Shaping a nanobody against small nuclear ribonucleoprotein E

The target is eukaryotic small nuclear ribonucleoprotein E: MASTKVQRIMTQPINLIFRFLQSKARIQIWLFEQKDLRIEGRITGFDEYMNLVLDEAEEVSIKKNTRKPLGRILLKGDNITLMMNTGK

The starting nanobody, numbered sequentially along its chain: QVQLQESGGGLVQAGGSLRLSCVASGRIDDDFLNVWFRQAPGKERKFVAAIGGSTIHYAESVKGRFTISRDNAKNTVHLQMNSLKPEDTAVYYCHSFDESTEAEYWGKGTQVTVSS

This is the structural model for those sequences.
Amino acid sequence: MASTKVQRIMTQPINLIFRFLQSKARIQIWLFEQKDLRIEGRITGFDEYMNLVLDEAEEVSIKKNTRKPLGRILLKGDNITLMMNTGK
Amino acid sequence: QVQLQESGGGLVQAGGSLRLSCVASGRIDDDFLNVWFRQAPGKERKFVAAIGGSTIHYAESVKGRFTISRDNAKNTVHLQMNSLKPEDTAVYYCHSFDESTEAEYWGKGTQVTVSS
């Protein structure tokens, strides 16, 4: 039987997402079943289902080495496989 | 180690108000992210409101009705809940995340029941 007193060692997803929102970090997002196209942008909002509002968003093609401006978008949380800080 | 204790839950009529409090046994300050979660029966636990430093974020379902605040001197986080609806019925959990150590702490929860 699991103890409810055990301190959790894993970061809850909201803790990372909030950190990105708070820092205004530009993040790169990898998409489910998509190996070429990635999304970059700044998180300006999210909901209880981890859908994200991204501002200054760009669609990035790794193979073509191109960027397409998208502006402000909603990204469904179930399409996200990875998020990383670009350092910008 | 930080221990969290919620209080202020109860039964309230729709349209009413409740104020939840979460008292920490240790220091909580601007290096902590504090989150209220709620969990309705048979549902996943979902965030309600978060406060970290001066940054505050709310779930869409509670914007304009709920207000999160933190009193660092008393190591207490509050959730003011106004215009309550039956769909706000849930166990509400206090969560603290120490950004410096990445440690996470949970309270045991407080029941909020909103009757129509």

Nothing here has been tested at the bench, so every structure and every effect on binding is a model's prediction.

1. What happens with serine in place of Phe97 and aspartate in place of Glu102? In the nanobody's CDR3, Phe97 rests against the target's Asn15, and Glu102 forms a salt bridge with its Arg19. Predicted affinity holds about level, and the parent sequence stays. Both shorter side chains only skim the target, and the binder's Glu104 loses hydrogen bonds. Its Glu99 now leans on Arg19, which may compensate.

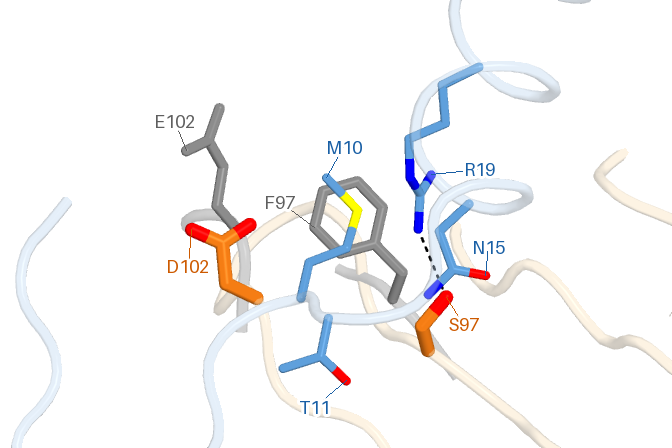
Ser97 and Asp102 near Met10, Thr11, Asn15 and Arg19, with old side chains gray, new ones orange and target residues blue. In every panel, a dashed line is a polar contact in that particular model; the discussion ignores those that don't recur across predictions.

2. Does arginine in place of Phe32 matter, when this CDR1 residue has no lasting contact with the target? The mutant outperforms in silico and becomes the parent sequence. Arg32 merely grazes the target's Arg19, a like charge, while the binder loses the Glu102 salt bridge and Phe37's contact with target Ile14. These contacts do not explain the gain.

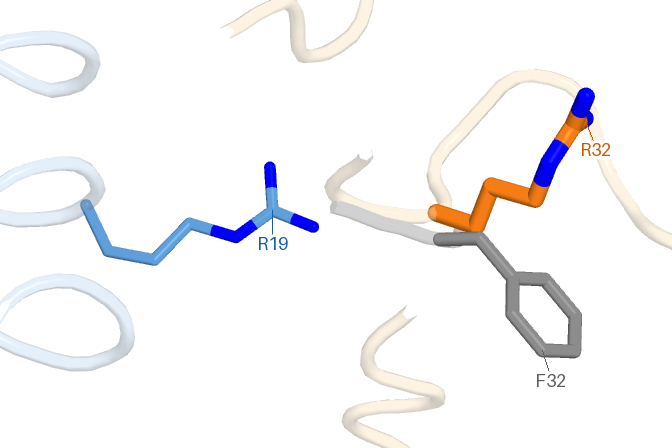
Arginine in place of Phe32, with the target's Arg19.

3. How about tyrosine in place of Gly53 and phenylalanine in place of Glu104? Gly53, in CDR2, brushes the target's Gln22, while Glu104, in CDR3, lies against target Met10 and Thr11 and hydrogen-bonds to the latter. Predicted affinity falls sharply, and both swaps are dropped. The model finds no reliable placement for this mutant. Phenylalanine cannot make glutamate's side-chain hydrogen bonds, and tyrosine may crowd CDR2, but either swap could be responsible.

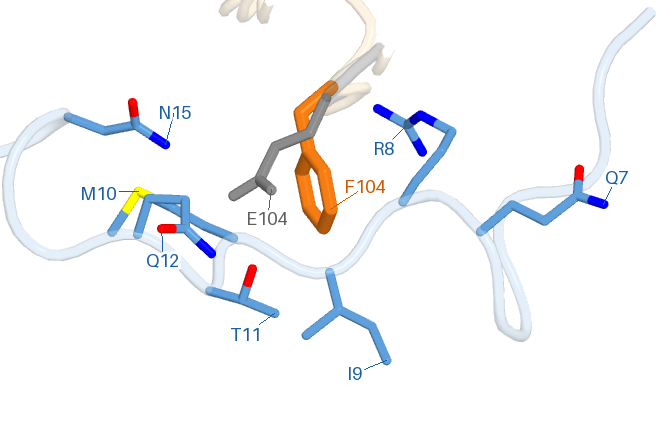
Phenylalanine in place of Glu104, laid onto the earlier pose, with target residues Gln7 to Gln12 and Asn15.

4. What do glycine in place of Leu33 and aspartate in place of Glu102 do? Leu33, in CDR1, sits against Asn15 and Phe18 of the target's helix, while Glu102 now has no consistent partner. The modelled interaction gets weaker, so neither is kept. The nanobody shifts, leaving Gly33 faintly touching target Arg19 and Asp102 near target Val6, Gln7 and Ile9. Removing the leucine plausibly leaves the helix unsupported, though that swap is not tested alone.

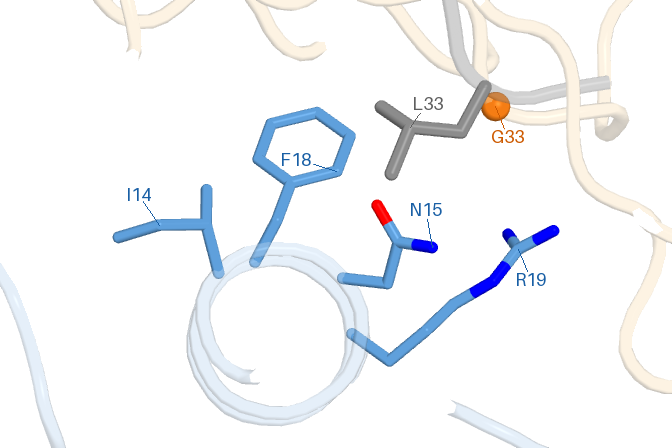
Glycine in place of Leu33, with the target's Ile14, Asn15, Phe18 and Arg19.

5. What comes of asparagine in place of His57? This CDR2 histidine touches the target's Phe18, Leu21, Gly45 and Phe46, and hydrogen-bonds to the Phe46 backbone. Predicted affinity hardly moves, and the parent sequence stands. Asn57 keeps that bond and the contacts with Leu21 and Phe46, and the binder's Thr55 reaches Leu21 too. A small amide seems able to do the ring's main job.

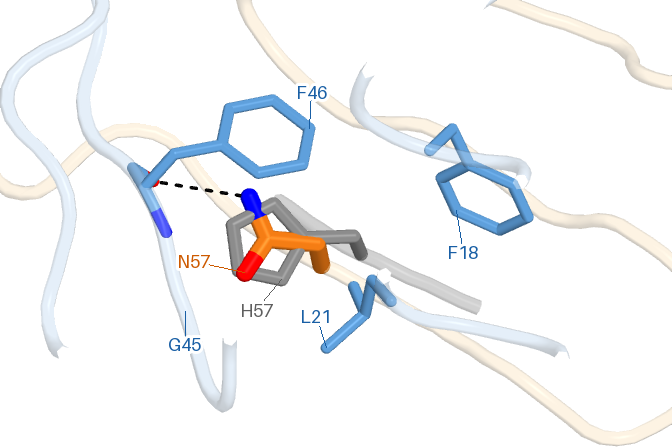
Asparagine in place of His57, with the target's Phe18, Leu21, Gly45 and Phe46.

6. How does serine in place of Glu104 fare? The glutamate lies along Met10 and Thr11 in a target loop, hydrogen-bonding to Thr11's backbone and side chain. The swap is predicted to impair binding and is discarded. Ser104 bonds to the target's Gln12 instead, leaving Met10 and Thr11 behind. Serine is polar, but probably too short to span this loop.

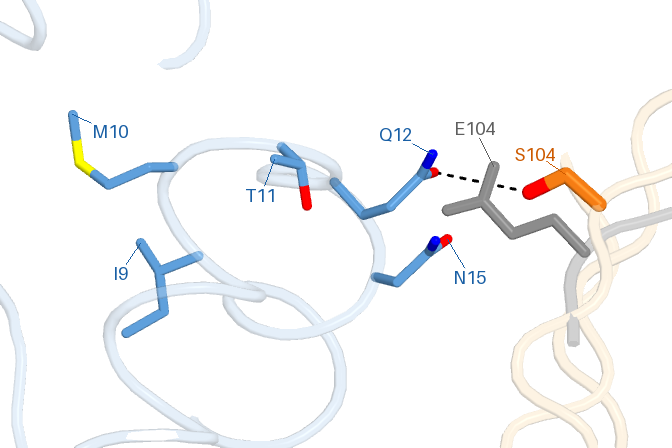
Serine in place of Glu104, with the target's Ile9 to Gln12 and Asn15.

7. What about histidine in place of Leu33 with glycine in place of Glu99? Leu33 meets the target's Asn15 and Phe18, and Glu99, in CDR3, pairs with its Arg19. Predicted affinity rises, and both swaps enter the parent sequence. His33 keeps leucine's contacts, extends to Arg19, and hydrogen-bonds to Asn15 and Arg19. Gly99 gives up the salt bridge, but the binder's Asp31 takes it over, and Phe97 settles against Arg19. A polar ring looks suited to this partly polar, partly aromatic helix face, although the credit cannot be divided between the swaps.

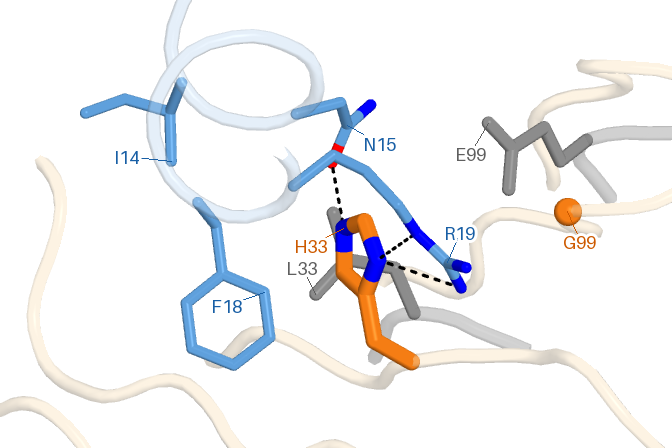
His33 and Gly99, with the target's Ile14, Asn15, Phe18 and Arg19.

8. Does asparagine in place of Glu102, which now just grazes the target's Arg8, make a difference? The mutant performs about equally in silico and is not adopted. Asn102 lightly touches target Ile9 and Met10. The negative charge appears dispensable at this peripheral position.

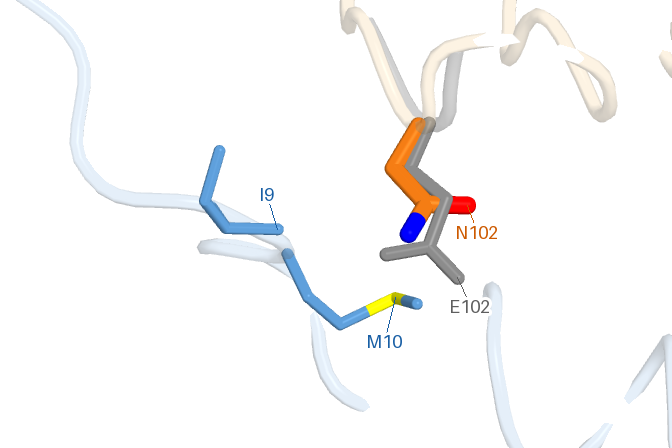
Asparagine in place of Glu102 near target Ile9 and Met10, with the old binder laid onto the new pose.

9. What follows from valine in place of His33 and aspartate in place of Glu102? His33 hydrogen-bonds to the target's Asn15 and Arg19 and rests on Phe18, whereas Glu102 only skims Arg8. The modelled interaction gets much weaker, and the pair is set aside. Val33 reaches only Phe18, and Asp102 stays at the fringe. Valine is the likelier cause, since it removes hydrogen bonds while position 102 has little to lose.

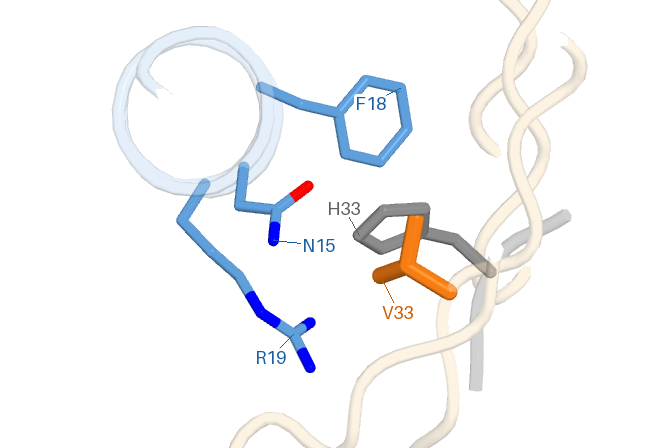
Valine in place of His33, with the target's Asn15, Phe18 and Arg19.

10. What is the effect of arginine in place of Phe97, whose ring now contacts the target's Met10, Asn15 and Arg19? This swap is expected to reduce affinity greatly, so phenylalanine stays. Arg97 holds on to Asn15 alone, and the binder's Asp31 loses a backbone hydrogen bond to Arg19. Serine was tolerated here in an earlier double mutant, so a positive charge beside Arg19 may matter more than the missing ring.

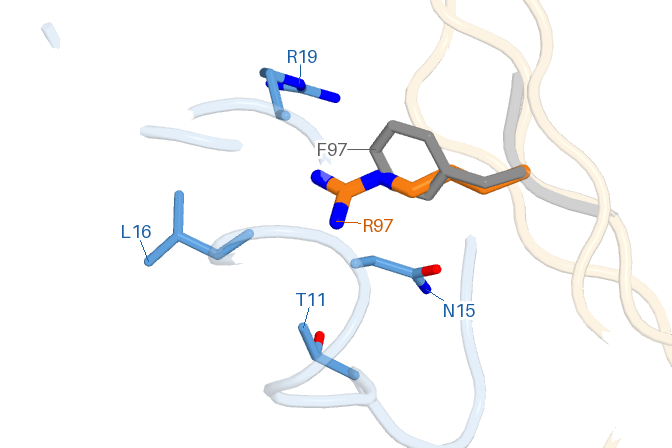
Arginine in place of Phe97 near target Thr11, Asn15, Leu16 and Arg19, with the old binder laid onto the new pose.

11. How does asparagine in place of His57 behave in a parent sequence carrying His33 and Gly99? The histidine still touches target Phe18, Leu21, Gly45 and Phe46, with its bond to the Phe46 backbone. The swap is predicted to improve binding and is carried forward. As before, Asn57 preserves that bond and Thr55 reaches Leu21. Now, though, the backbones of framework residues Glu60 and Ser61 also hydrogen-bond to the target's Glu48. The smaller side chain may let this edge sit closer, a benefit that seems to depend on the surrounding sequence.

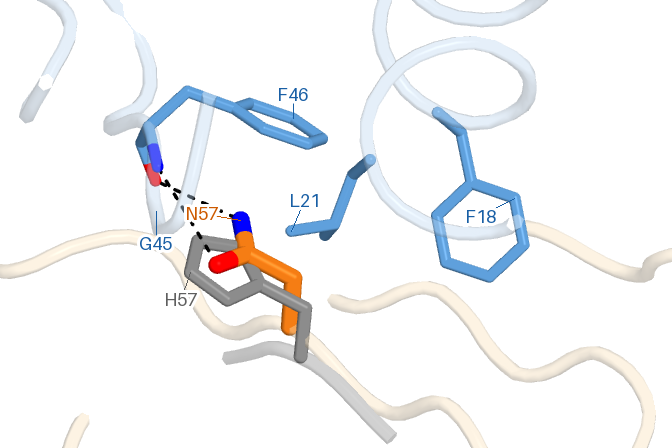
Asn57 replacing histidine, with the target's Phe18, Leu21, Gly45 and Phe46.

12. And phenylalanine in place of Asn57? The asparagine touches the target's Leu21 and Phe46 and bonds to the backbone of that strand. Predicted affinity falls a long way, and the parent sequence is unchanged. Phe57 touches only Phe46, without the hydrogen bond. The binder's Asp31 and His33 also let go of target Arg19, though Glu102 picks it up. Histidine and asparagine both offer the strand a polar partner, which phenylalanine's ring cannot.

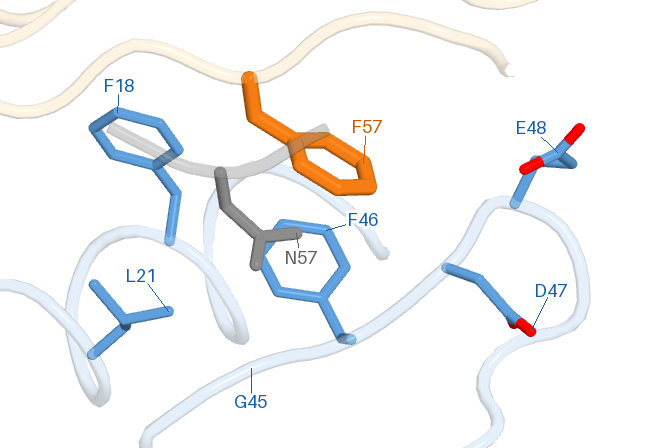
Phenylalanine in place of Asn57, with the target's Phe18, Leu21 and Gly45 to Glu48.

13. What happens with leucine in place of Asn57 and aspartate in place of Ala103? Asn57 bonds to the target's Phe46 backbone, and Ala103, in CDR3, brushes its Arg8. The mutant underperforms badly in silico and is dropped. No trustworthy arrangement of the complex emerges. Leucine is close to asparagine in size but lacks its amide, which fits a need for hydrogen bonding here, though Asp103 may contribute.

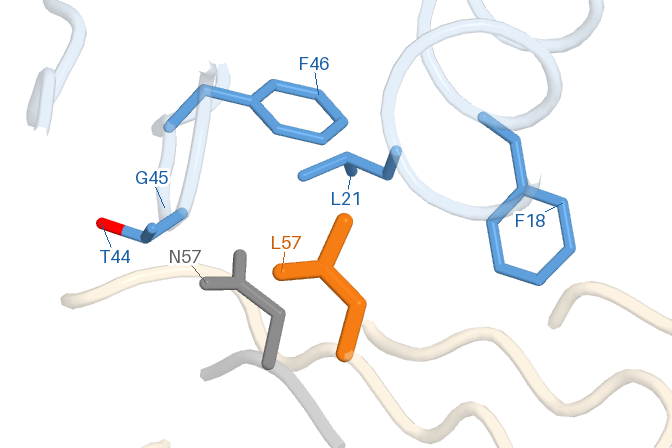
Leucine in place of Asn57, with the target's Phe18, Leu21 and Thr44 to Phe46.

14. What does valine in place of His33 do by itself? The histidine spans the target's Asn15, Phe18 and Arg19, hydrogen-bonding to both polar residues. It is a swap predicted to impair binding severely, and histidine remains. Val33 touches just Phe18, the binder's Asp31 loses its salt bridge to Arg19, and Phe97 leaves target Met10 and Arg19. Valine alone is thus enough for a large loss, perhaps because His33 also positions nearby binder residues.

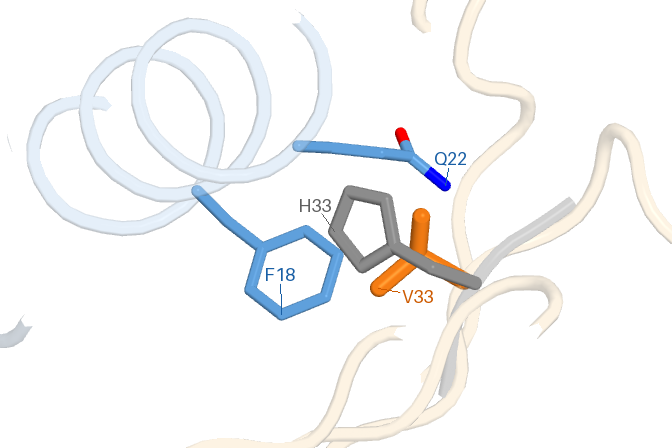
Valine in place of His33 near target Phe18 and Gln22, with the old binder laid onto the new pose.

15. How about lysine in place of Ile51, a CDR2 residue in glancing contact with the target's Phe18? The modelled interaction is essentially unchanged, and the swap is not kept. Lys51 is just as marginal, suggesting that this side chain contributes little to the interface.

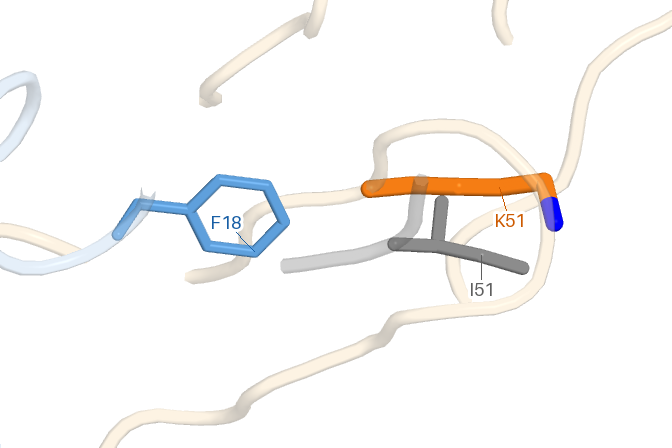
Lysine in place of Ile51, with the target's Phe18.

16. Does glutamate in place of Tyr58 change anything? This CDR2 tyrosine only brushes the target's Phe46. Predicted affinity stays about the same, as does the parent sequence. Glu58 makes the same faint contact, so this side chain probably points away from the binding surface.

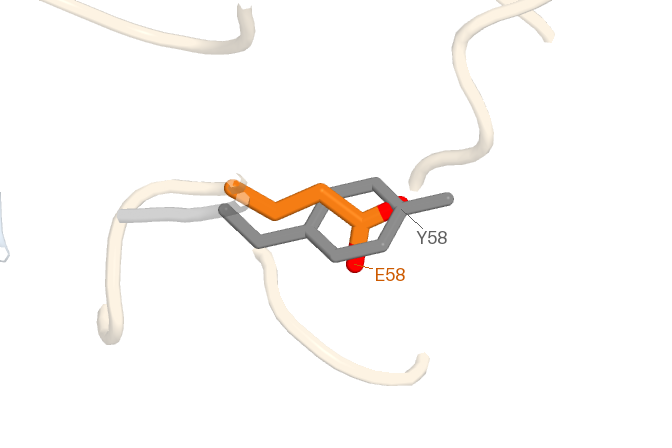
Glutamate in place of Tyr58, with no target residue close enough to draw.

The best design carries Arg32, His33, Asn57 and Gly99. It far outperforms the starting nanobody in silico, with a confidently modelled interface.

Its sequence is: QVQLQESGGGLVQAGGSLRLSCVASGRIDDDRHNVWFRQAPGKERKFVAAIGGSTINYAESVKGRFTISRDNAKNTVHLQMNSLKPEDTAVYYCHSFDGSTEAEYWGKGTQVTVSS

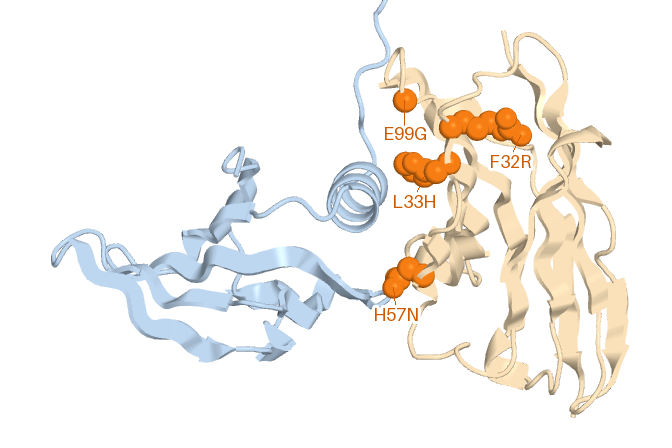
The final complex, with the target pale blue, the binder pale orange and the changed side chains as orange spheres.

The predictions favor a binder that combines close packing with well-placed hydrogen bonds. At the target's helix, they favor histidine at binder position 33 to engage Asn15, Phe18 and Arg19, supported by the Asp31 salt bridge and the uncharged ring of Phe97. At the target's strand, position 57 needs a polar side chain that can bond to the Phe46 backbone, preferably asparagine once His33 and Gly99 are present. Along the target loop from Met10 to Gln12, position 104 does best with glutamate's reach and polarity.

The binder's Phe47, Ala50 and Thr55 supply further packing, and its Glu60 and Ser61 bond to target Glu48, though none of these was varied. Arg32 helps for reasons the contacts leave unclear, and positions 51, 58 and 102 appear tolerant. The predictions argue against valine and probably glycine at 33, purely hydrophobic side chains at 57, arginine at 97, and shortening Glu104 to serine.